# Mutating a minibinder against a putative phage-related protein

Target, a putative phage-related protein: MSEPIKLQAGDSITWSREAPGYPAEDGWSLHYALRGPAPIDLSTTGDGTVYKVSVSAADSAKWSAGDYVFSCFVVKGEDRQTLGTGRLTILPDLAATNPVDARSHAKRMLDAIEATLEKRATRDQQSYEIEGRRLDRIPIPELLKLRDRYRREHQRELEQAGLRPRRQSFIRVSLS

Starting binder: SEEIYRQEMQVIGLLEGIQAARAEYEAAKGKGSPVTEEELDEMDDVLEDLLQKLIELHEAADQ

Co-folded model of the target and the binder:
């Protein structure tokens, strides 16, 4: 693979990719689409069939850190050809700034786990075991256990904020 | 812990990115879209990898 597997946000970043059969002089351009915590689109400069990615430190400092999938593709007019796909990780800048989200942290975790469970249910309706390539998925009982952990955390957050009643109130039945 | 919190932030960020990437895919209907269904599936697999690591971190912390 010509692409790096790790990129440091805040660095000046360069690499090259060959695209045999797709010379820039014939009108081809080469692109990367990175998809992960936020979208990143990279253009290149072509010389013959060699294409160079260059990203300034200022631009890469704006990237969200995390795990990305990417596709590398060439375009000429309406013609497009995917050359390769892969994964890469963007490491955080030491001075990284995290966005503020008004939703509670536990609620955001619950949303992620429940989305995963929902996808499992949809795939089970339409899918079959494939030759081991996707068989290493988290067992559903483990996902439910993880969900229950964050469900309890979210309940505690609501009780501490007074947004959801605790079972502090109870009715004392006096037999008279 | 700090390590569990950072893993949680990665999970949250990727889910939001998957939602945005799926919206991008649906808007383009695959016509010259930089996002393909294979990439969306790969992002789902990455999310499960992050959740697996989070499970392992919780198990270690529960020791």
């Amino acid at each position: 693979m010509s692409e790096p597997i790790k990129l440091q946000a805040g660095d000046s970043i360069t690499w090259s990719r060959e695209a045999p059969g797709y010379p820039a002089e014939d009108g081809w351009s080469l692109h990367y689409a990175l998809r992960g915590p936020a979208p990143i689109d990279l253009s290149t400069t072509g010389d013959g069939t060699v294409y160079k990615v260059s990203v300034s430190a200022a631009d890469s400092a704006k990237w969200s850190a995390g795990d990305y999938v990417f596709s590398c593709f060439v375009v000429k007019g309406e013609d497009r050809q995917t050359l390769g796909t892969g994964r890469l990780t963007i490491l955080p800048d030491l001075a990284a700034t995290n966005p503020v989200d008004a939703r509670s942290h536990a609620k955001r975790m619950l949303d992620a786990i429940e989305a995963t469970l929902e996808k499992r249910a949809t795939r089970d309706q339409q899918s079959y075991e494939i030759e081991g390539r996707r068989l290493d998925r988290i067992p559903i009982p483990e996902l439910l256990k993880l969900r229950d952990r964050y469900r309890r955390e979210h309940q505690r957050e609501l009780e501490q904020a007074g947004l959801r009643p605790r079972r502090q109130s109870f009715i004392r039945v006096s037999l008279s | 812990s700090e390590e569990i919190y950072r893993q949680e932030m990665q999970v949250i960020g990727l889910l939001e990115g998957i939602q945005a990437a799926r919206a991008e895919y649906e808007a383009a209907k695959g016509k010259g879209s930089p996002v393909t269904e294979e990439e969306l599936d790969e992002m789902d697999d990455v999310l499960e990898d992050l959740l697996q690591k989070l499970i392992e971190l919780h198990e270690a912390a529960d020791q």

All structures and binding effects here are computed predictions, not experimental measurements.

## 1. Gln10→Arg and Leu14→Met

Problem: Would Gln10→Arg and Leu14→Met, in the binder's first helix, help or hurt the interaction with the target?

Solution: They are predicted to help. Gln10 has no steady partner, whereas the positively charged arginine forms a salt bridge with target Asp67. Position 14 shifts its packing from target Gly36 to Asp67, which binder Leu50 now also meets. Charge pairing plausibly contributes, but neither mutation is tested alone. This mutant becomes the working design.

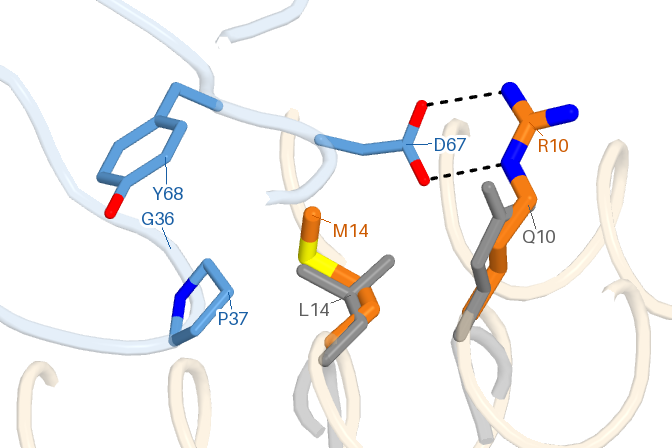
Gln10→Arg and Leu14→Met, with old side chains in gray, new ones in orange, and target Gly36, Pro37, Asp67 and Tyr68 in blue. Only one of the repeated predictions is pictured each time, with dashes for its possible hydrogen bonds; the description keeps to bonds found in a majority of the models.

## 2. Leu47→Lys

Problem: Does Leu47→Lys, in the second helix, make the working design stickier to the target?

Solution: No, it is predicted to be far less sticky. Leucine only grazes target Ala112 and Thr116, yet with lysine the binder cannot be placed reliably. A charge may be costly in this partly nonpolar spot. Leu47 stays.

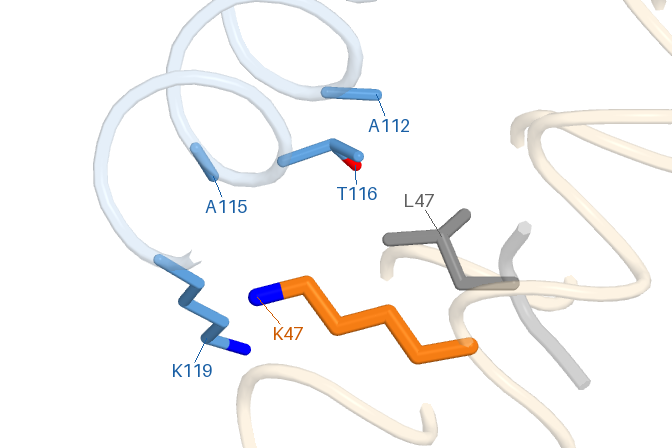
Leu47→Lys, overlaid on the working design's pose, near target Ala112, Ala115, Thr116 and Lys119.

## 3. Glu8→Val

Problem: What would you expect if Glu8→Val were applied to the binder's first helix?

Solution: Expect much weaker binding. Glu8 hydrogen-bonds to target His105 and Tyr150 and rests against them and Met109. Valine is shorter and its side chain cannot hydrogen-bond, which may be why no dependable complex emerges. Glu8 is retained.

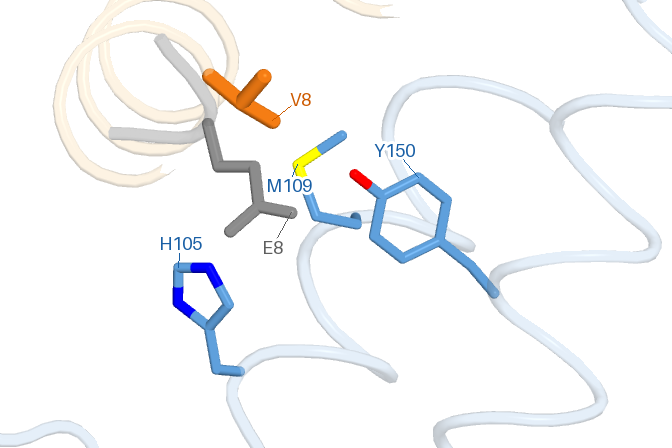
Glu8→Val, overlaid on the working design's pose, near target His105, Met109 and Tyr150.

## 4. His58→Leu

Problem: Would His58→Leu, late in the binder's second helix, help or hurt?

Solution: Neither, really, according to the prediction. Histidine hydrogen-bonds to target Arg149 and Tyr150. Leucine gives up those bonds but still lies against Arg149, while binder Ile55 loses touch with target Glu142. Packing by a medium-sized side chain seems sufficient here. The working design is unchanged.

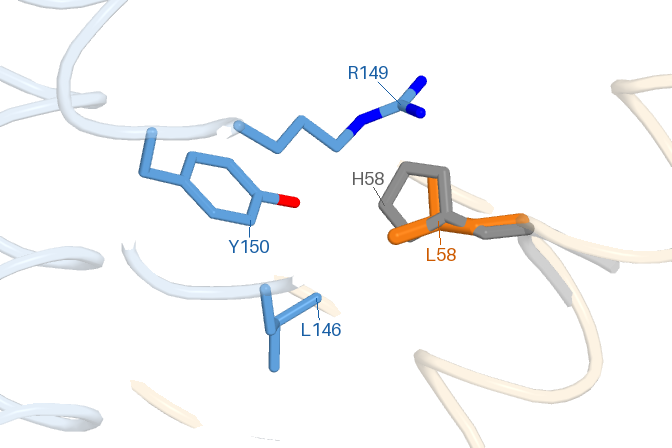
His58→Leu beside target Leu146, Arg149 and Tyr150.

## 5. Glu48→Asp

Problem: Does Glu48→Asp, midway along the second helix, make the binder stickier?

Solution: No, it is modelled as about equally sticky. Glu48 forms salt bridges with target Arg120 and Arg137 and hydrogen-bonds to the backbone of target Ile138. The shorter aspartate merely brushes target Thr116 and Ile138. A new salt bridge from binder Asp45 to target Arg133 may offset the loss. Glu48 stays.

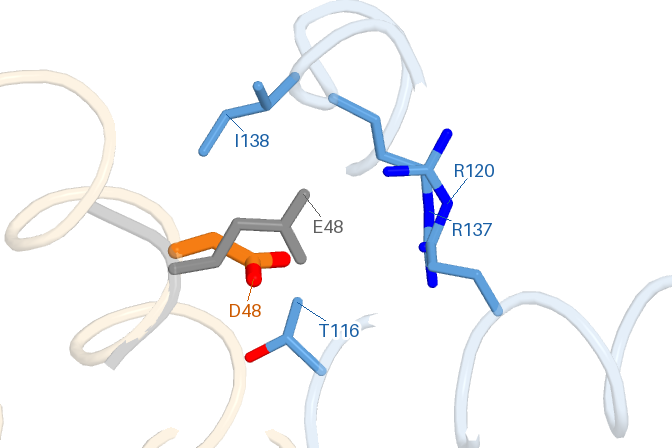
Glu48→Asp among target Thr116, Arg120, Arg137 and Ile138.

## 6. Glu38→Gln

Problem: What would you expect from Glu38→Gln, early in the binder's second helix?

Solution: Expect roughly unchanged binding. Either side chain only skims target Thr85, so the charge probably matters little. Binder Glu48 also loses its salt bridge to target Arg137, at no evident cost. The mutation is not kept.

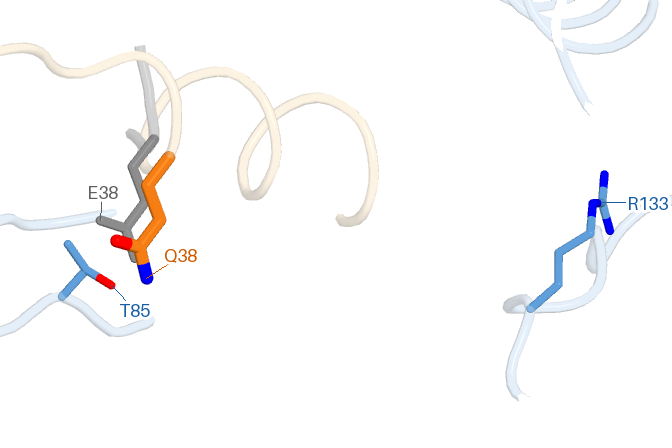
Glu38→Gln with target Thr85 and Arg133.

## 7. His58→Phe

Problem: Would His58→Phe in the binder help or hurt the interaction?

Solution: It is predicted to hurt. Phenylalanine trades histidine's hydrogen bonds for packing against target Leu146, Arg149 and Tyr150. Leucine loses those bonds harmlessly, so the bulkier ring is a likelier culprit. It may unsettle the helix's fit, as the salt bridges from binder Asp62 to target Arg149 and binder Glu48 to target Arg137 disappear. His58 stays.

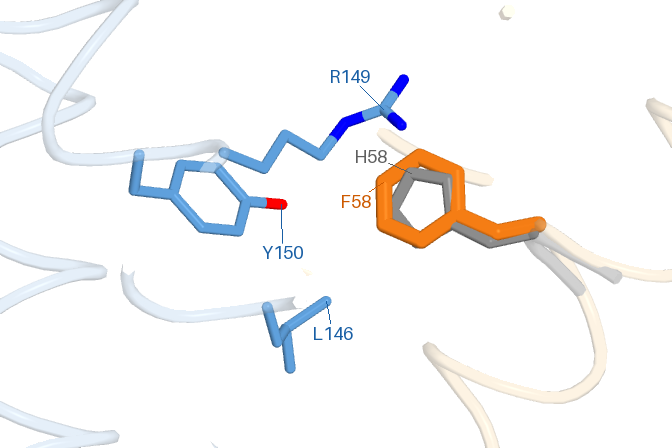
His58→Phe beside target Leu146, Arg149 and Tyr150.

## 8. Glu39→Leu

Problem: Does Glu39→Leu, early in the second helix, make the binder stickier?

Solution: No, it is computed to be far less sticky. Glu39 makes only glancing contact with Ala33, Val69, Phe70 and Ser71 on the target's strands, and the mutant has no trustworthy bound arrangement. Such light contacts do not explain so large a drop. The mutation is set aside.

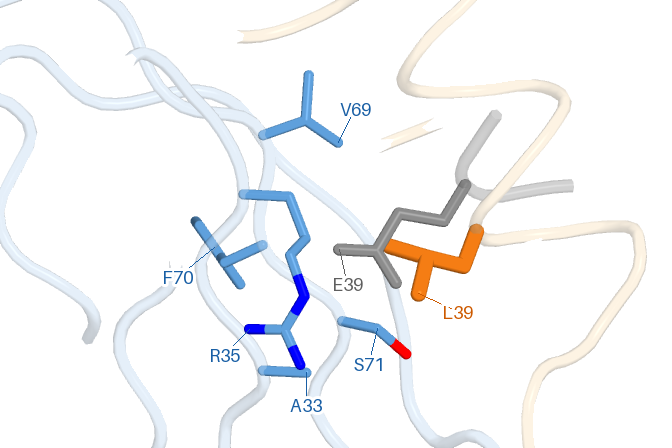
Glu39→Leu, overlaid on the working design's pose, near target Ala33, Arg35, Val69, Phe70 and Ser71.

## 9. Glu8→Phe and Gln52→Leu

Problem: What would you expect if the binder received both Glu8→Phe and Gln52→Leu?

Solution: Expect far weaker binding. The binder's placement becomes uncertain. Phenylalanine cannot reproduce Glu8's hydrogen bonds to target His105 and Tyr150, a plausible cause given the valine result. However, Gln52 in the second helix lies against target Ile138, and its replacement may contribute. Neither mutation is kept.

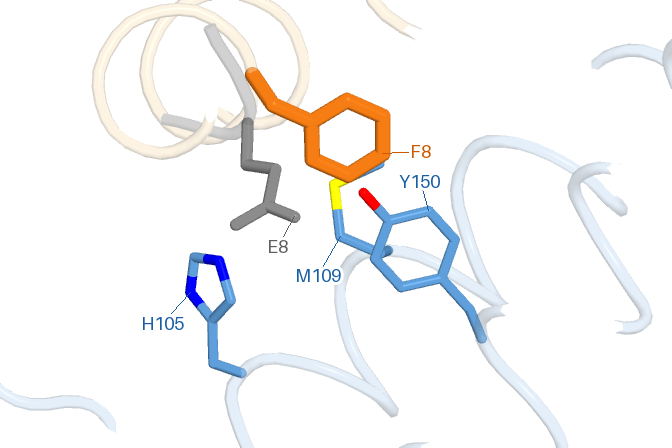
Glu8→Phe, overlaid on the working design's pose, near target His105, Met109 and Tyr150.

## 10. Leu47→Arg

Problem: Would Leu47→Arg in the binder help or hurt?

Solution: It is predicted to hurt badly. As with lysine, no convincing complex forms in the model. Both results suggest that a long, positive side chain is unwelcome beside target Ala112 and Thr116, perhaps partly because target Lys119 is nearby. Leu47 remains.

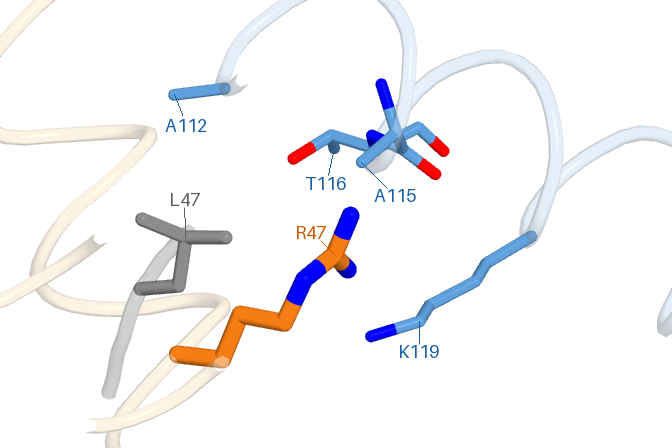
Leu47→Arg, overlaid on the working design's pose, near target Ala112, Ala115, Thr116 and Lys119.

## 11. Asp62→Gln

Problem: Does Asp62→Gln, near the binder's C-terminus, make it stickier?

Solution: No, its predicted stickiness is about the same. The salt bridge with target Arg149 gives way to a faint touch from neutral glutamine. An ion pair at a helix end is often exposed to water, which may be why this one adds little. The working design keeps Asp62.

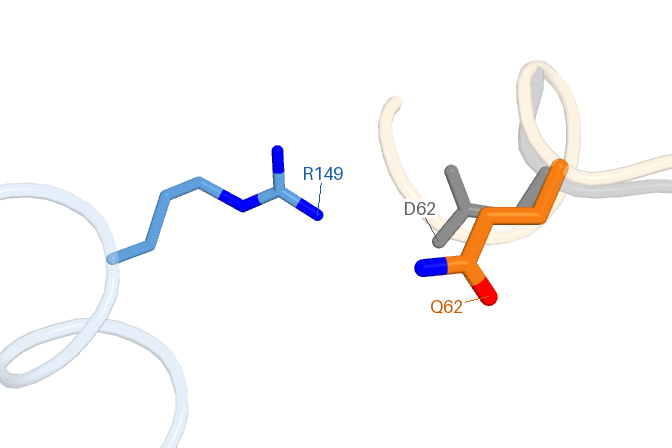
Asp62→Gln next to target Arg149.

## 12. Glu8→Asp and Gly17→Leu

Problem: What would you expect from Glu8→Asp together with Gly17→Leu in the binder's first helix?

Solution: Expect much weaker binding. No reliable bound structure is found. Aspartate keeps the charge but may fall short of target His105 and Tyr150, while leucine may crowd target Gly36, which binder Gly17 just reaches. Either mutation or both could be responsible, and both are dropped.

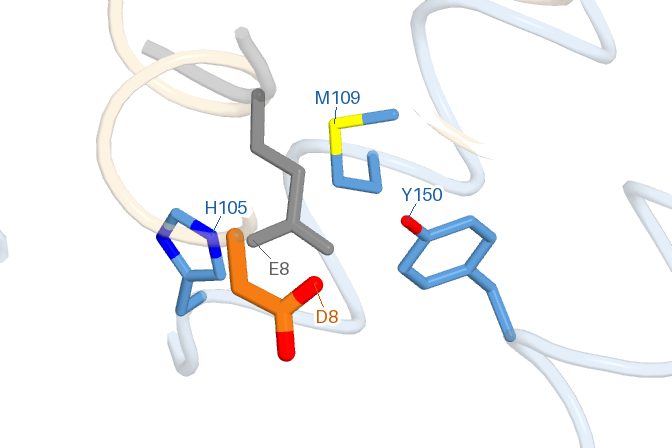
Glu8→Asp, overlaid on the working design's pose, near target His105, Met109 and Tyr150.

## 13. Gly13→Ser and Glu42→Asp

Problem: Would Gly13→Ser in the binder's first helix, with Glu42→Asp in its second, help or hurt?

Solution: Neither, really, in the computed result. Serine settles against target Pro37, which glycine hardly reaches. Aspartate preserves glutamate's contact with target Val69 and its salt bridge to target Arg87. Binder Glu48 and Asp49 gain salt bridges to target Arg134, yet the added contacts bring no clear benefit. Neither mutation is carried forward.

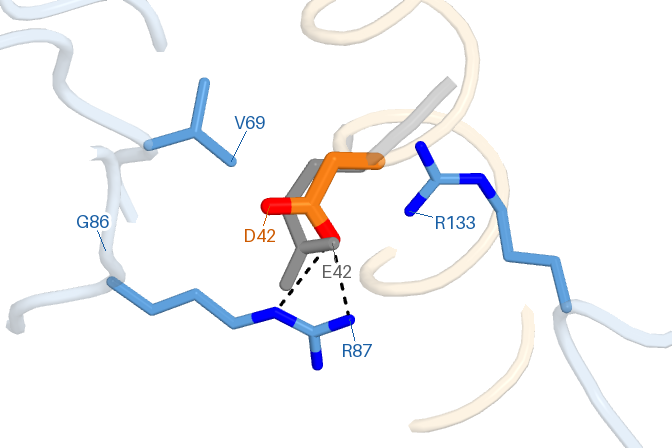
Glu42→Asp with target Val69, Gly86, Arg87 and Arg133.

## 14. Leu15→Tyr

Problem: Does Leu15→Tyr, in the first helix, make the binder stickier?

Solution: Yes, it is predicted to be stickier. Leucine rests on Asp111 and Ala112 of a target helix, and tyrosine extends that coverage to target Ala115. The small alanines probably leave room for a broad ring. Elsewhere, binder Pro34 gains a backbone hydrogen bond to target Arg80, and binder Glu39 settles against target Val69. Tyr15 joins the working design.

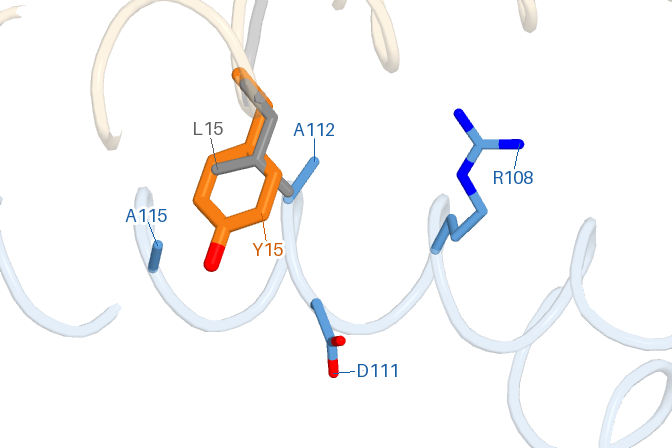
Leu15→Tyr beside target Arg108, Asp111, Ala112 and Ala115.

## 15. Glu39→Leu and Asp49→Tyr

Problem: What would you expect if Glu39→Leu and Asp49→Tyr were applied to the working design's second helix?

Solution: Expect roughly unchanged binding. Position 39 now meets target Arg35 and Phe70 as well as Val69. Position 49 exchanges a salt bridge with target Arg87 for packing against target Tyr128, Ile130 and Leu135. Glu39→Leu fares far worse in mutant 8, so its effect seems to depend on context: binder Tyr49, Tyr15 or both could make the difference. Neither new mutation is kept.

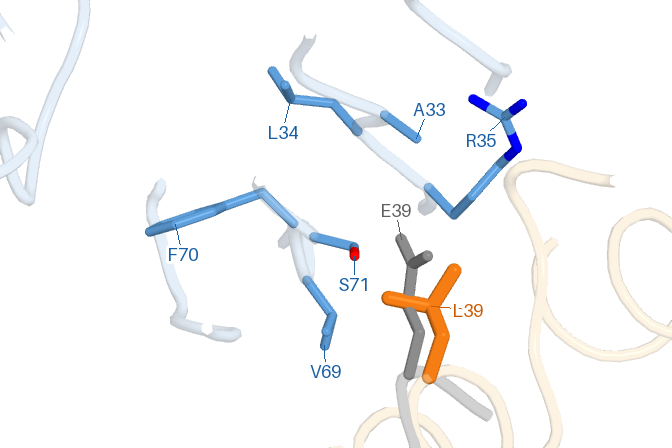
Glu39→Leu near target Ala33, Arg35, Val69, Phe70 and Ser71.

## 16. Glu39→Phe

Problem: Would Glu39→Phe in the binder help or hurt the interaction?

Solution: It is predicted to help. Glutamate leans only on target Val69, whereas phenylalanine spreads across target Arg35, Val69, Phe70 and Ser71. A flat ring may cover these strands better than glutamate or leucine does. Binder Pro34 gains contact with target Ala33 but loses its bond to target Arg80. Packing also lapses between binder Ala21 and target Arg35, and between binder Glu42 and target Arg87. Phe39 is kept.

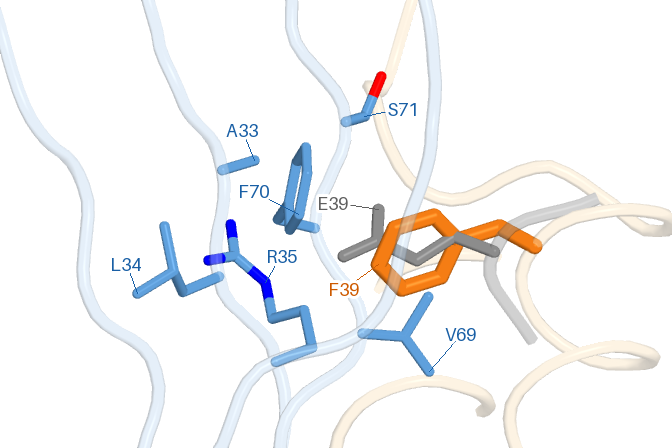
Glu39→Phe near target Ala33, Arg35, Val69, Phe70 and Ser71.

## What this target wants from a binder

The best design carries Gln10→Arg, Leu14→Met, Leu15→Tyr and Glu39→Phe, and is predicted to bind far better than the starting binder.

Its sequence: SEEIYRQEMRVIGMYEGIQAARAEYEAAKGKGSPVTEEFLDEMDDVLEDLLQKLIELHEAADQ

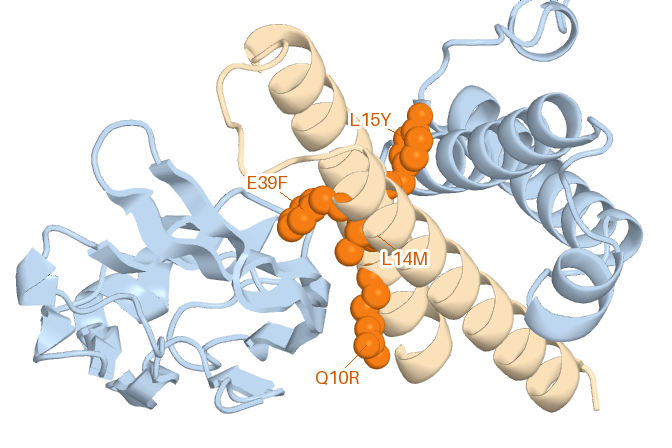
The whole final complex, with the target pale blue, the binder pale orange and side chains that differ from the start as orange spheres.

The predictions favor aromatic rings at binder positions 15 and 39: tyrosine against the target helix around Ala112 and Ala115, and phenylalanine across the target strands around Val69. They also favor binder Arg10 and Met14, as a pair, beside target Asp67.

Binder Glu8, which hydrogen-bonds to target His105 and Tyr150, appears worth preserving, since every mutant replacing it fares far worse, although only valine is tested alone. At binder position 47 the predictions strongly prefer leucine to a positive charge, and at 58 they accept histidine or leucine but disfavor phenylalanine. Leucine at 39 is risky. The salt bridges of binder Glu48 and Asp62, and the charge on Glu38, can each be given up with little change in predicted binding.